The target is the head-tail joining protein of an unclassified Nitrosomonas.

Target sequence: MPFVEDLDVFINDDTPGYAHATIGASTVTGLFDNDYTGIDLVGSSDPTFLCKSSDVPLIADGSSITINGTVYKVAGAPQPDGTGLVLLQLRKSS

Starting minibinder sequence: SPNYLLLILIRNFVHSAKKNGADPEKVDEKKRELKEIAEEGGEDIVDRFREIIREFLEEENLPELAERFEKRIRKFAEIWERRR

Predicted structure:
Amino acid sequence: MPFVEDLDVFINDDTPGYAHATIGASTVTGLFDNDYTGIDLVGSSDPTFLCKSSDVPLIADGSSITINGTVYKVAGAPQPDGTGLVLLQLRKSS
Amino acid sequence: SPNYLLLILIRNFVHSAKKNGADPEKVDEKKRELKEIAEEGGEDIVDRFREIIREFLEEENLPELAERFEKRIRKFAEIWERRR
């Protein structure tokens, strides 16, 4: 069923923070927040990446993710919300 | 627990409204109202979001944008019902 495809109406190039991330061999679209303007999503100053859960089935604490040429690690357990989205808290790899 | 889709809807609304010429101070007032509704919770969140966004965009003479957001809110309602 195309339920996952319906989420693209919310995550697209007209959405602030829209970015392409590299996770393993895959390219995943999502919403990247790397400054304090991300308070609306998490209320934290740490970078985050919000994406479709179906796009990252193997994502876990410590997974590597590259966004805009910068390598990050997932910092802690991925945080799904039950609507098909998952929030990834990030820390810089280096 | 946070509902990321509600936060995305607010984010998309604020960005699109300002980009399409709505009064930025009035948009920020609606942003705060929608965030309060999201924090309060309740079973009528979808209806309250729909009413506030539609009425505001029509008042700002943005009926095409209002129609696009109606579609987005319908998709959110479908997801919300499946979550039950």
């Amino acid at each position: 069923m195309p339920f996952v495809e319906d989420l693209d109406v919310f995550i697209n190039d007209d959405t602030p923070g829209y970015a392409h991330a590299t996770i393993g061999a895959s390219t995943v679209t999502g919403l990247f927040d790397n400054d304090y303007t991300g308070i609306d999503l998490v209320g934290s100053s740490d970078p985050t990446f919000l994406c479709k859960s179906s796009d990252v089935p193997l994502i876990a604490d410590g997974s590597s993710i590259t966004i805009n040429g910068t390598v990050y690690k997932v910092a802690g357990a991925p945080q799904p919300d039950g609507t098909g989205l998952v929030l990834l808290q990030l820390r810089k790899s280096s | 627990s946070p509902n990321y889709l509600l936060l995305i809807l607010i984010r998309n609304f604020v960005h699109s409204a300002k980009k399409n010429g709505a009064d930025p101070e009035k948009v920020d007032e609606k942003k705060r109202e929608l965030k309060e509704i999201a924090e309060e919770g309740g079973e009528d969140i979808v209806d309250r979001f729909r009413e506030i966004i539609r009425e505001f965009l029509e008042e700002e003479n943005l009926p095409e944008l209002a129609e696009r957001f109606e579609k987005r809110i319908r998709k959110f309602a479908e997801i919300w019902e499946r979550r039950r």

Every structure and effect on binding here is a model's prediction, with nothing measured in the lab.

What happens when the binder takes L7E in helix 1 and K31M in helix 2?

Result: Predicted binding is essentially unchanged, so the starting design remains the reference. Glutamate lies against the target's L41 as leucine did, suggesting that this loop contact can accommodate a charge. Neither lysine nor methionine at position 31 keeps a steady hold on the target.

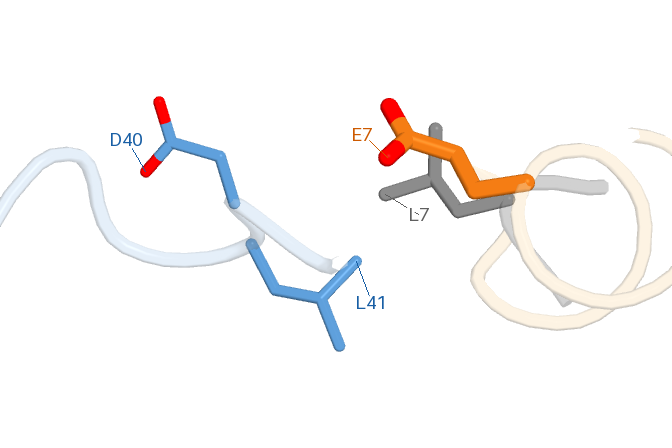
L7E beside the target's D40 and L41, with the old side chain gray, the new one orange and target residues blue. Throughout, dashed lines are the polar contacts of just the one model drawn; the text goes by what most predictions agree on, which may be fewer bonds.

How do Y4K and L7M, both in helix 1, compare?

Result: The pair is predicted to impair binding, and the binder cannot be placed reliably. Its Y4 had nestled among the target's L50, Q79, D81, L85, V86 and L87, with hydrogen bonds to Q79's backbone and from its own backbone to D81. Putting a flexible, charged lysine in this largely hydrophobic site is the likelier problem, though L7M may contribute.

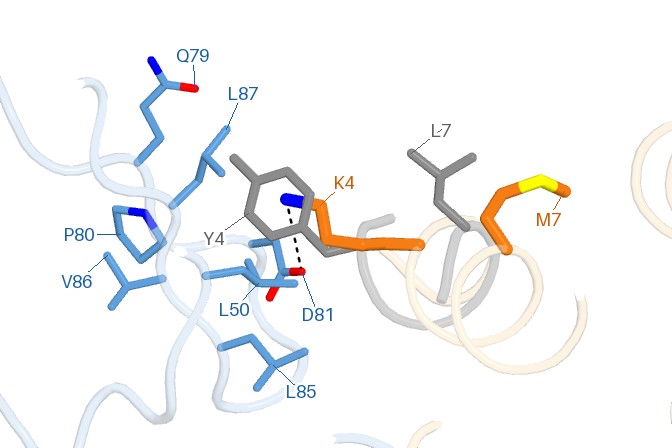
Y4K and L7M, with target residues including L50, Q79, D81 and L87.

What does R72M do in helix 4?

Result: This design is a better predicted binder and becomes the reference. Both side chains rest on the target's F10, but methionine may suit the ring by offering a flexible, nonpolar surface without a charge. Elsewhere, the binder's N12 meets the target's P16, and its R82 forms a salt bridge with the target's E5, while the bridge from its K75 to the target's D6 disappears.

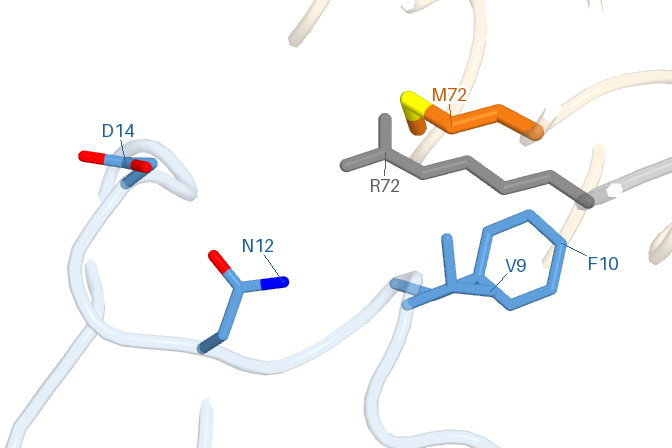
R72M near the target's V9, F10, N12 and D14.

What about Y4N with R11H in helix 1?

Result: These mutations are expected to reduce affinity sharply and are dropped. No dependable complex emerges. Asparagine is probably too small and polar to fill the tyrosine's site, while histidine lacks the reach of arginine, which lay against the target's P16 and D33 and hydrogen-bonded to the P16 backbone. Either loss could matter.

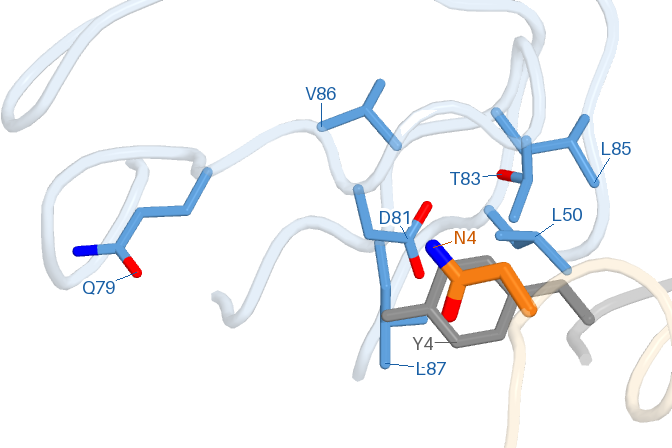
Y4N among target residues including L50, Q79, L85 and L87.

How does the binder respond to L5W in helix 1 and R82K in helix 4?

Result: It falls far behind in the prediction, with its placement uncertain, and the reference stands. The binder's L5 had fitted between the target's L7, F10 and L85, where tryptophan may be too bulky. Lysine preserves the charge that paired R82 with the target's E5, making it the milder change chemically.

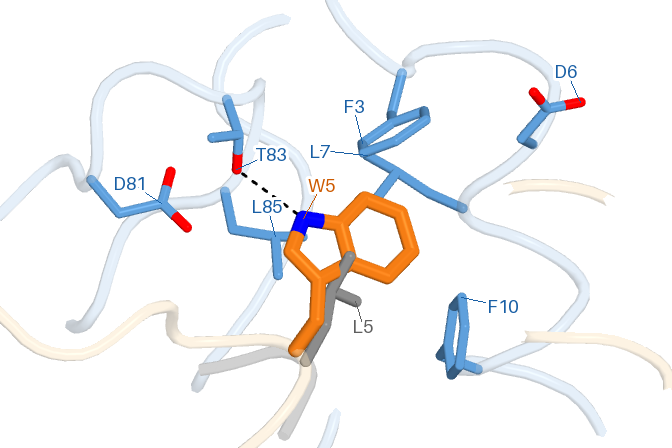
L5W with target residues including L7, F10 and L85.

What comes of N3D, in the loop before helix 1, together with M72W?

Result: The combination is predicted to be highly damaging and is set aside. Without a trustworthy pose, explanations are tentative. The binder's N3 only grazed the target's D81 and T83, but an aspartate there could repel D81. Tryptophan could also crowd the target's F10, where methionine had fitted.

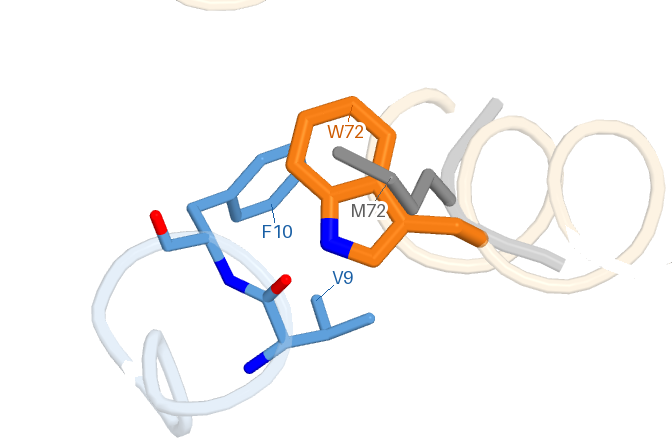
M72W laid onto the earlier design's pose, beside the target's V9 and F10.

What is the effect of N12S in helix 1 and K75A in helix 4?

Result: Both are predicted to be tolerated together, but the reference stays. Serine only brushes the target's T15 and P16, whereas asparagine sat against P16. Alanine gives up lysine's contact with the target's D6 yet still meets V9 and F10, so a long side chain seems unnecessary here. The binder's R82 switches its salt bridge from the target's E5 to D6.

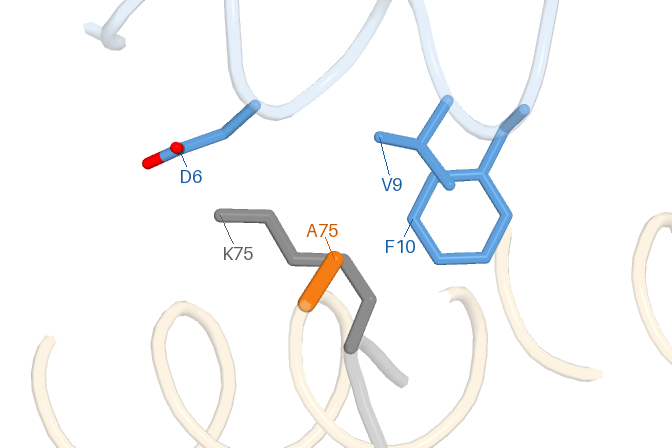
K75A next to the target's D6, V9 and F10.

What does N3R do on its own?

Result: Expected affinity stays about level, and the mutation is not kept. A glancing contact with the target's D81 and T83 becomes an equally faint one with its L41. The new positive charge forms no salt bridge with D81, consistent with a position at the fringe of the interface.

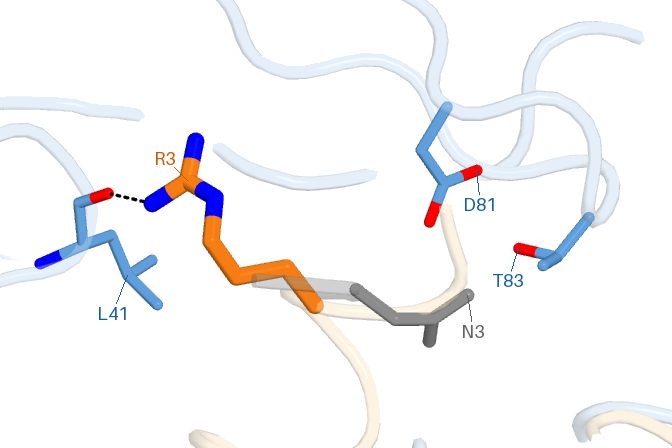
N3R with the target's L41, D81 and T83.

How does L7I fare alongside K75N?

Result: This design is a poorer predicted binder, leaving the reference in place. Isoleucine reaches the target's L41, which leucine does not steadily touch in the reference. Asparagine, however, keeps only the target's V9, losing D6 and F10. Since alanine retained F10, that loss may matter, although the binder's R11 also leaves the target's P16 and neither mutation is isolated.

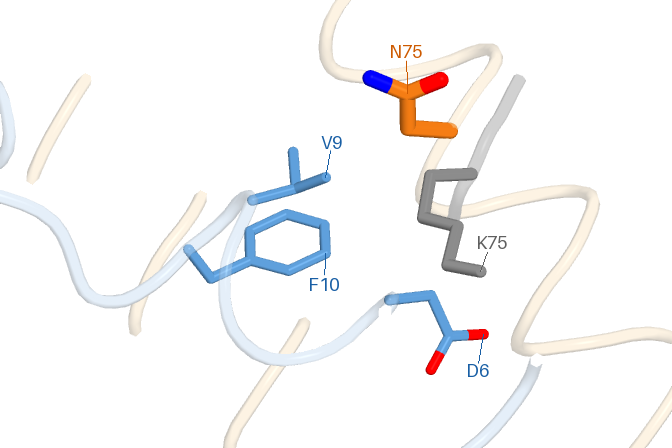
K75N beside the target's D6, V9 and F10.

What if L5W is paired with I8L, a turn along helix 1?

Result: The pair is predicted to impair binding severely, gives no credible docking arrangement and is discarded. The binder's I8 had pressed against the target's F10, L31 and L50, and leucine's different branching may fit less well. Both designs carrying L5W fare very badly, which points toward crowding by tryptophan without proving it.

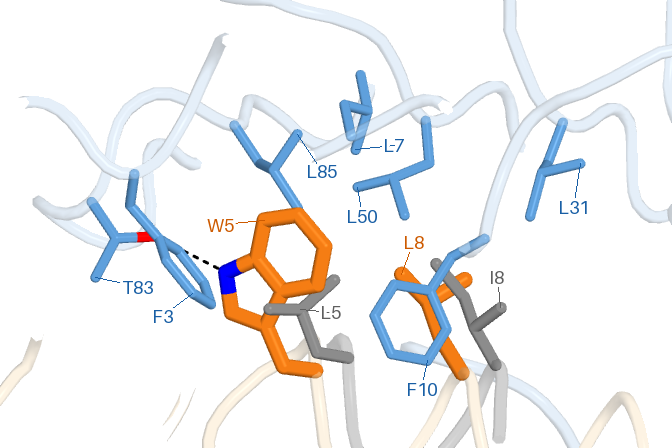
L5W and I8L among target residues including L7, F10, L31, L50 and L85.

What follows from N12D in helix 1 and R83L near the end of helix 4?

Result: Together they are expected to enhance affinity greatly, and both enter the reference. The contacts do not explain the gain: position 12 still lies on the target's P16, and position 83 on its T83. Leucine may offer a better nonpolar partner for threonine's methyl group, and both mutations make the binder less positive, but the credit cannot be divided.

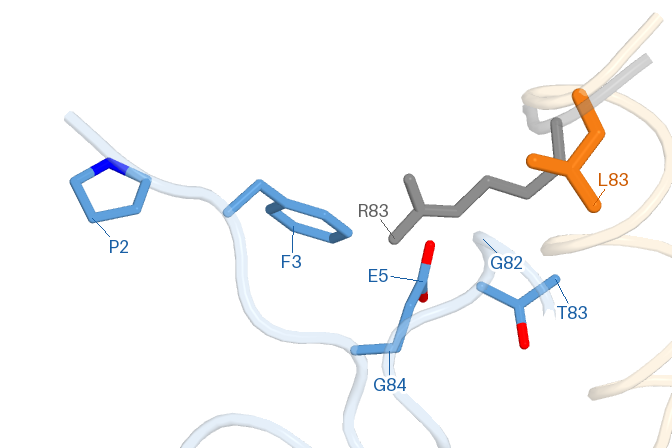
R83L with target residues including F3, G82 and T83.

On this background, what do L9I in helix 1 and K75A do?

Result: The design draws level in the prediction and is not adopted. Isoleucine sits more fully against the target's F10 than leucine did, with no evident net benefit. Alanine again keeps the target's V9 and F10, and the binder's R82 again trades the target's E5 for D6.

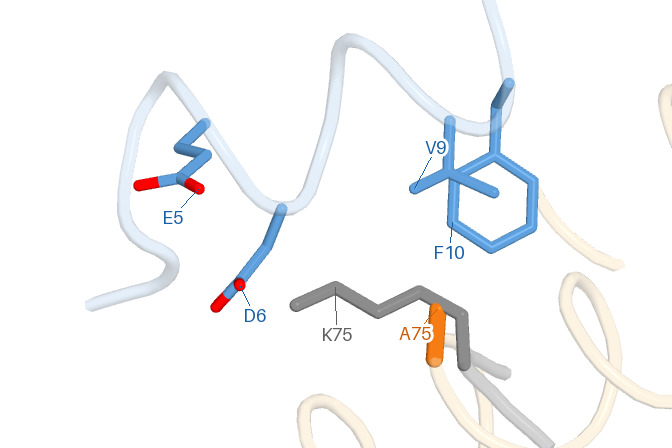
K75A with the target's E5, D6, V9 and F10.

How do the neighboring mutations K75S and F76Y play out?

Result: They are predicted to improve binding, and this design becomes the reference. Serine, small like alanine, touches the target's V9 and F10, while tyrosine keeps an aromatic ring against F10. The binder's I79 and R82 shift from the target's E5 to D6, and its N3 settles on the target's T83. The salt bridge switch also accompanied K75A without a gain, so it is unlikely to be the whole explanation.

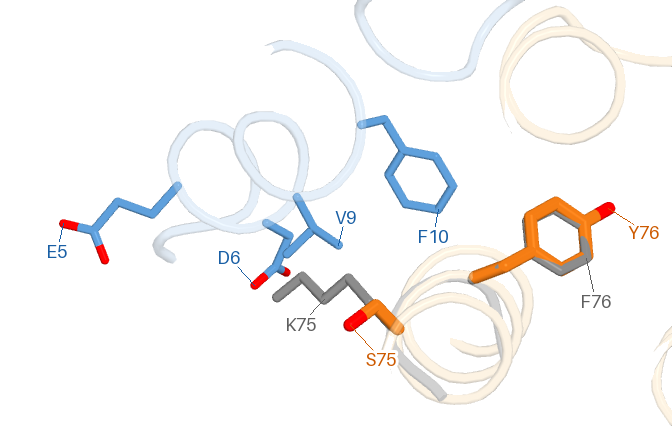
K75S and F76Y near the target's E5, D6, V9 and F10.

What happens with D12E and R82M?

Result: The design comes out far behind in the prediction, and neither mutation is retained. The longer glutamate only skims the target's D14, T15 and P16, possibly bringing its charge too near D14. Methionine finds the target's F3 but cannot replace arginine's salt bridge with D6. Both changes could contribute.

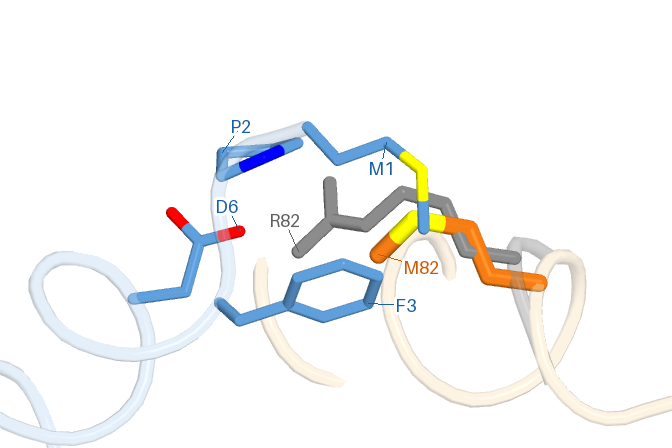
R82M near the target's M1, P2, F3 and D6.

What does the reversal Y76F do while S75 stays?

Result: It is predicted to impair binding, so the reference keeps Y76. This isolates a benefit from tyrosine's hydroxyl group on this background. Both rings contact the target's F10, and no hydrogen bond to the target accounts for the difference. The binder's N3 loses the target's T83, perhaps reflecting a subtle shift in seating.

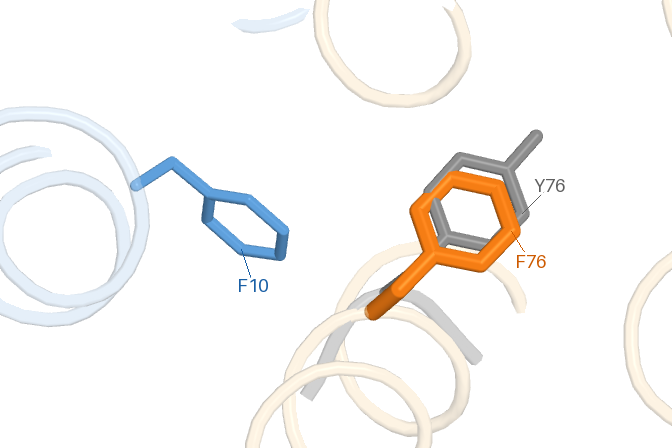
Y76F against the target's F10.

What does H15V do in helix 1?

Result: The mutation is predicted to be neutral and is not carried forward. Valine rests on the target's P16 as histidine did, suggesting that this contact needs neither a ring nor a polar group.

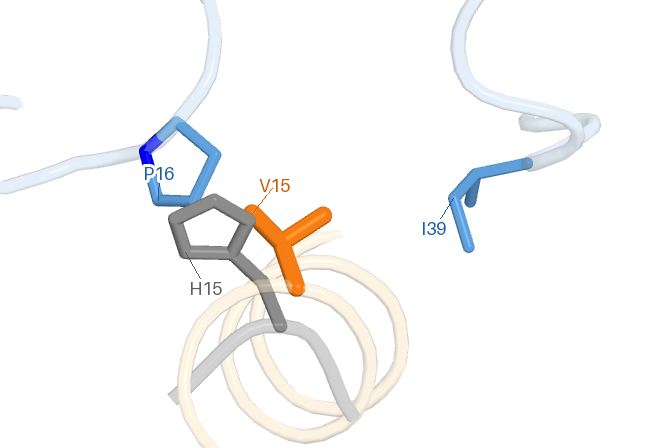
H15V with the target's P16 and I39.

The best design overall carries N12D, R72M, K75S, F76Y and R83L. It is a far better predicted binder than the start, with a confidently modelled interface.

Final sequence: SPNYLLLILIRDFVHSAKKNGADPEKVDEKKRELKEIAEEGGEDIVDRFREIIREFLEEENLPELAERFEKMIRSYAEIWERLR

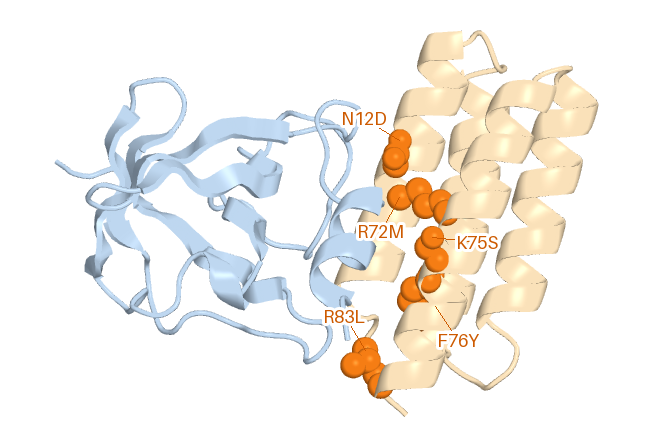
The final complex, with the target pale blue, the binder pale orange and side chains that differ from the start as orange spheres.

The predictions favor a snug hydrophobic center supplied by the binder's helix 1. That means an aromatic Y4 among the target's L50, L85 and L87, with hydrogen bonds to Q79 and D81, plus medium-sized aliphatic L5 and I8 against the target's F10. Helix 4 completes the cover of F10, preferably with methionine at 72, a small residue at 75 and tyrosine at 76.

Around this center, the favored design pairs its R11 with the target's D33 and its R82 with the target's D6. Its D12 on the target's P16 and L83 on the target's T83 are supported as a pair. Binder positions 7 and 15 appear more forgiving.

The predictions argue against lysine or asparagine at binder position 4, tryptophan at 5 or 72, asparagine at 75, and combining glutamate at 12 with the loss of R82. Each of these warnings comes from paired mutations, so the blame on any single residue remains an inference.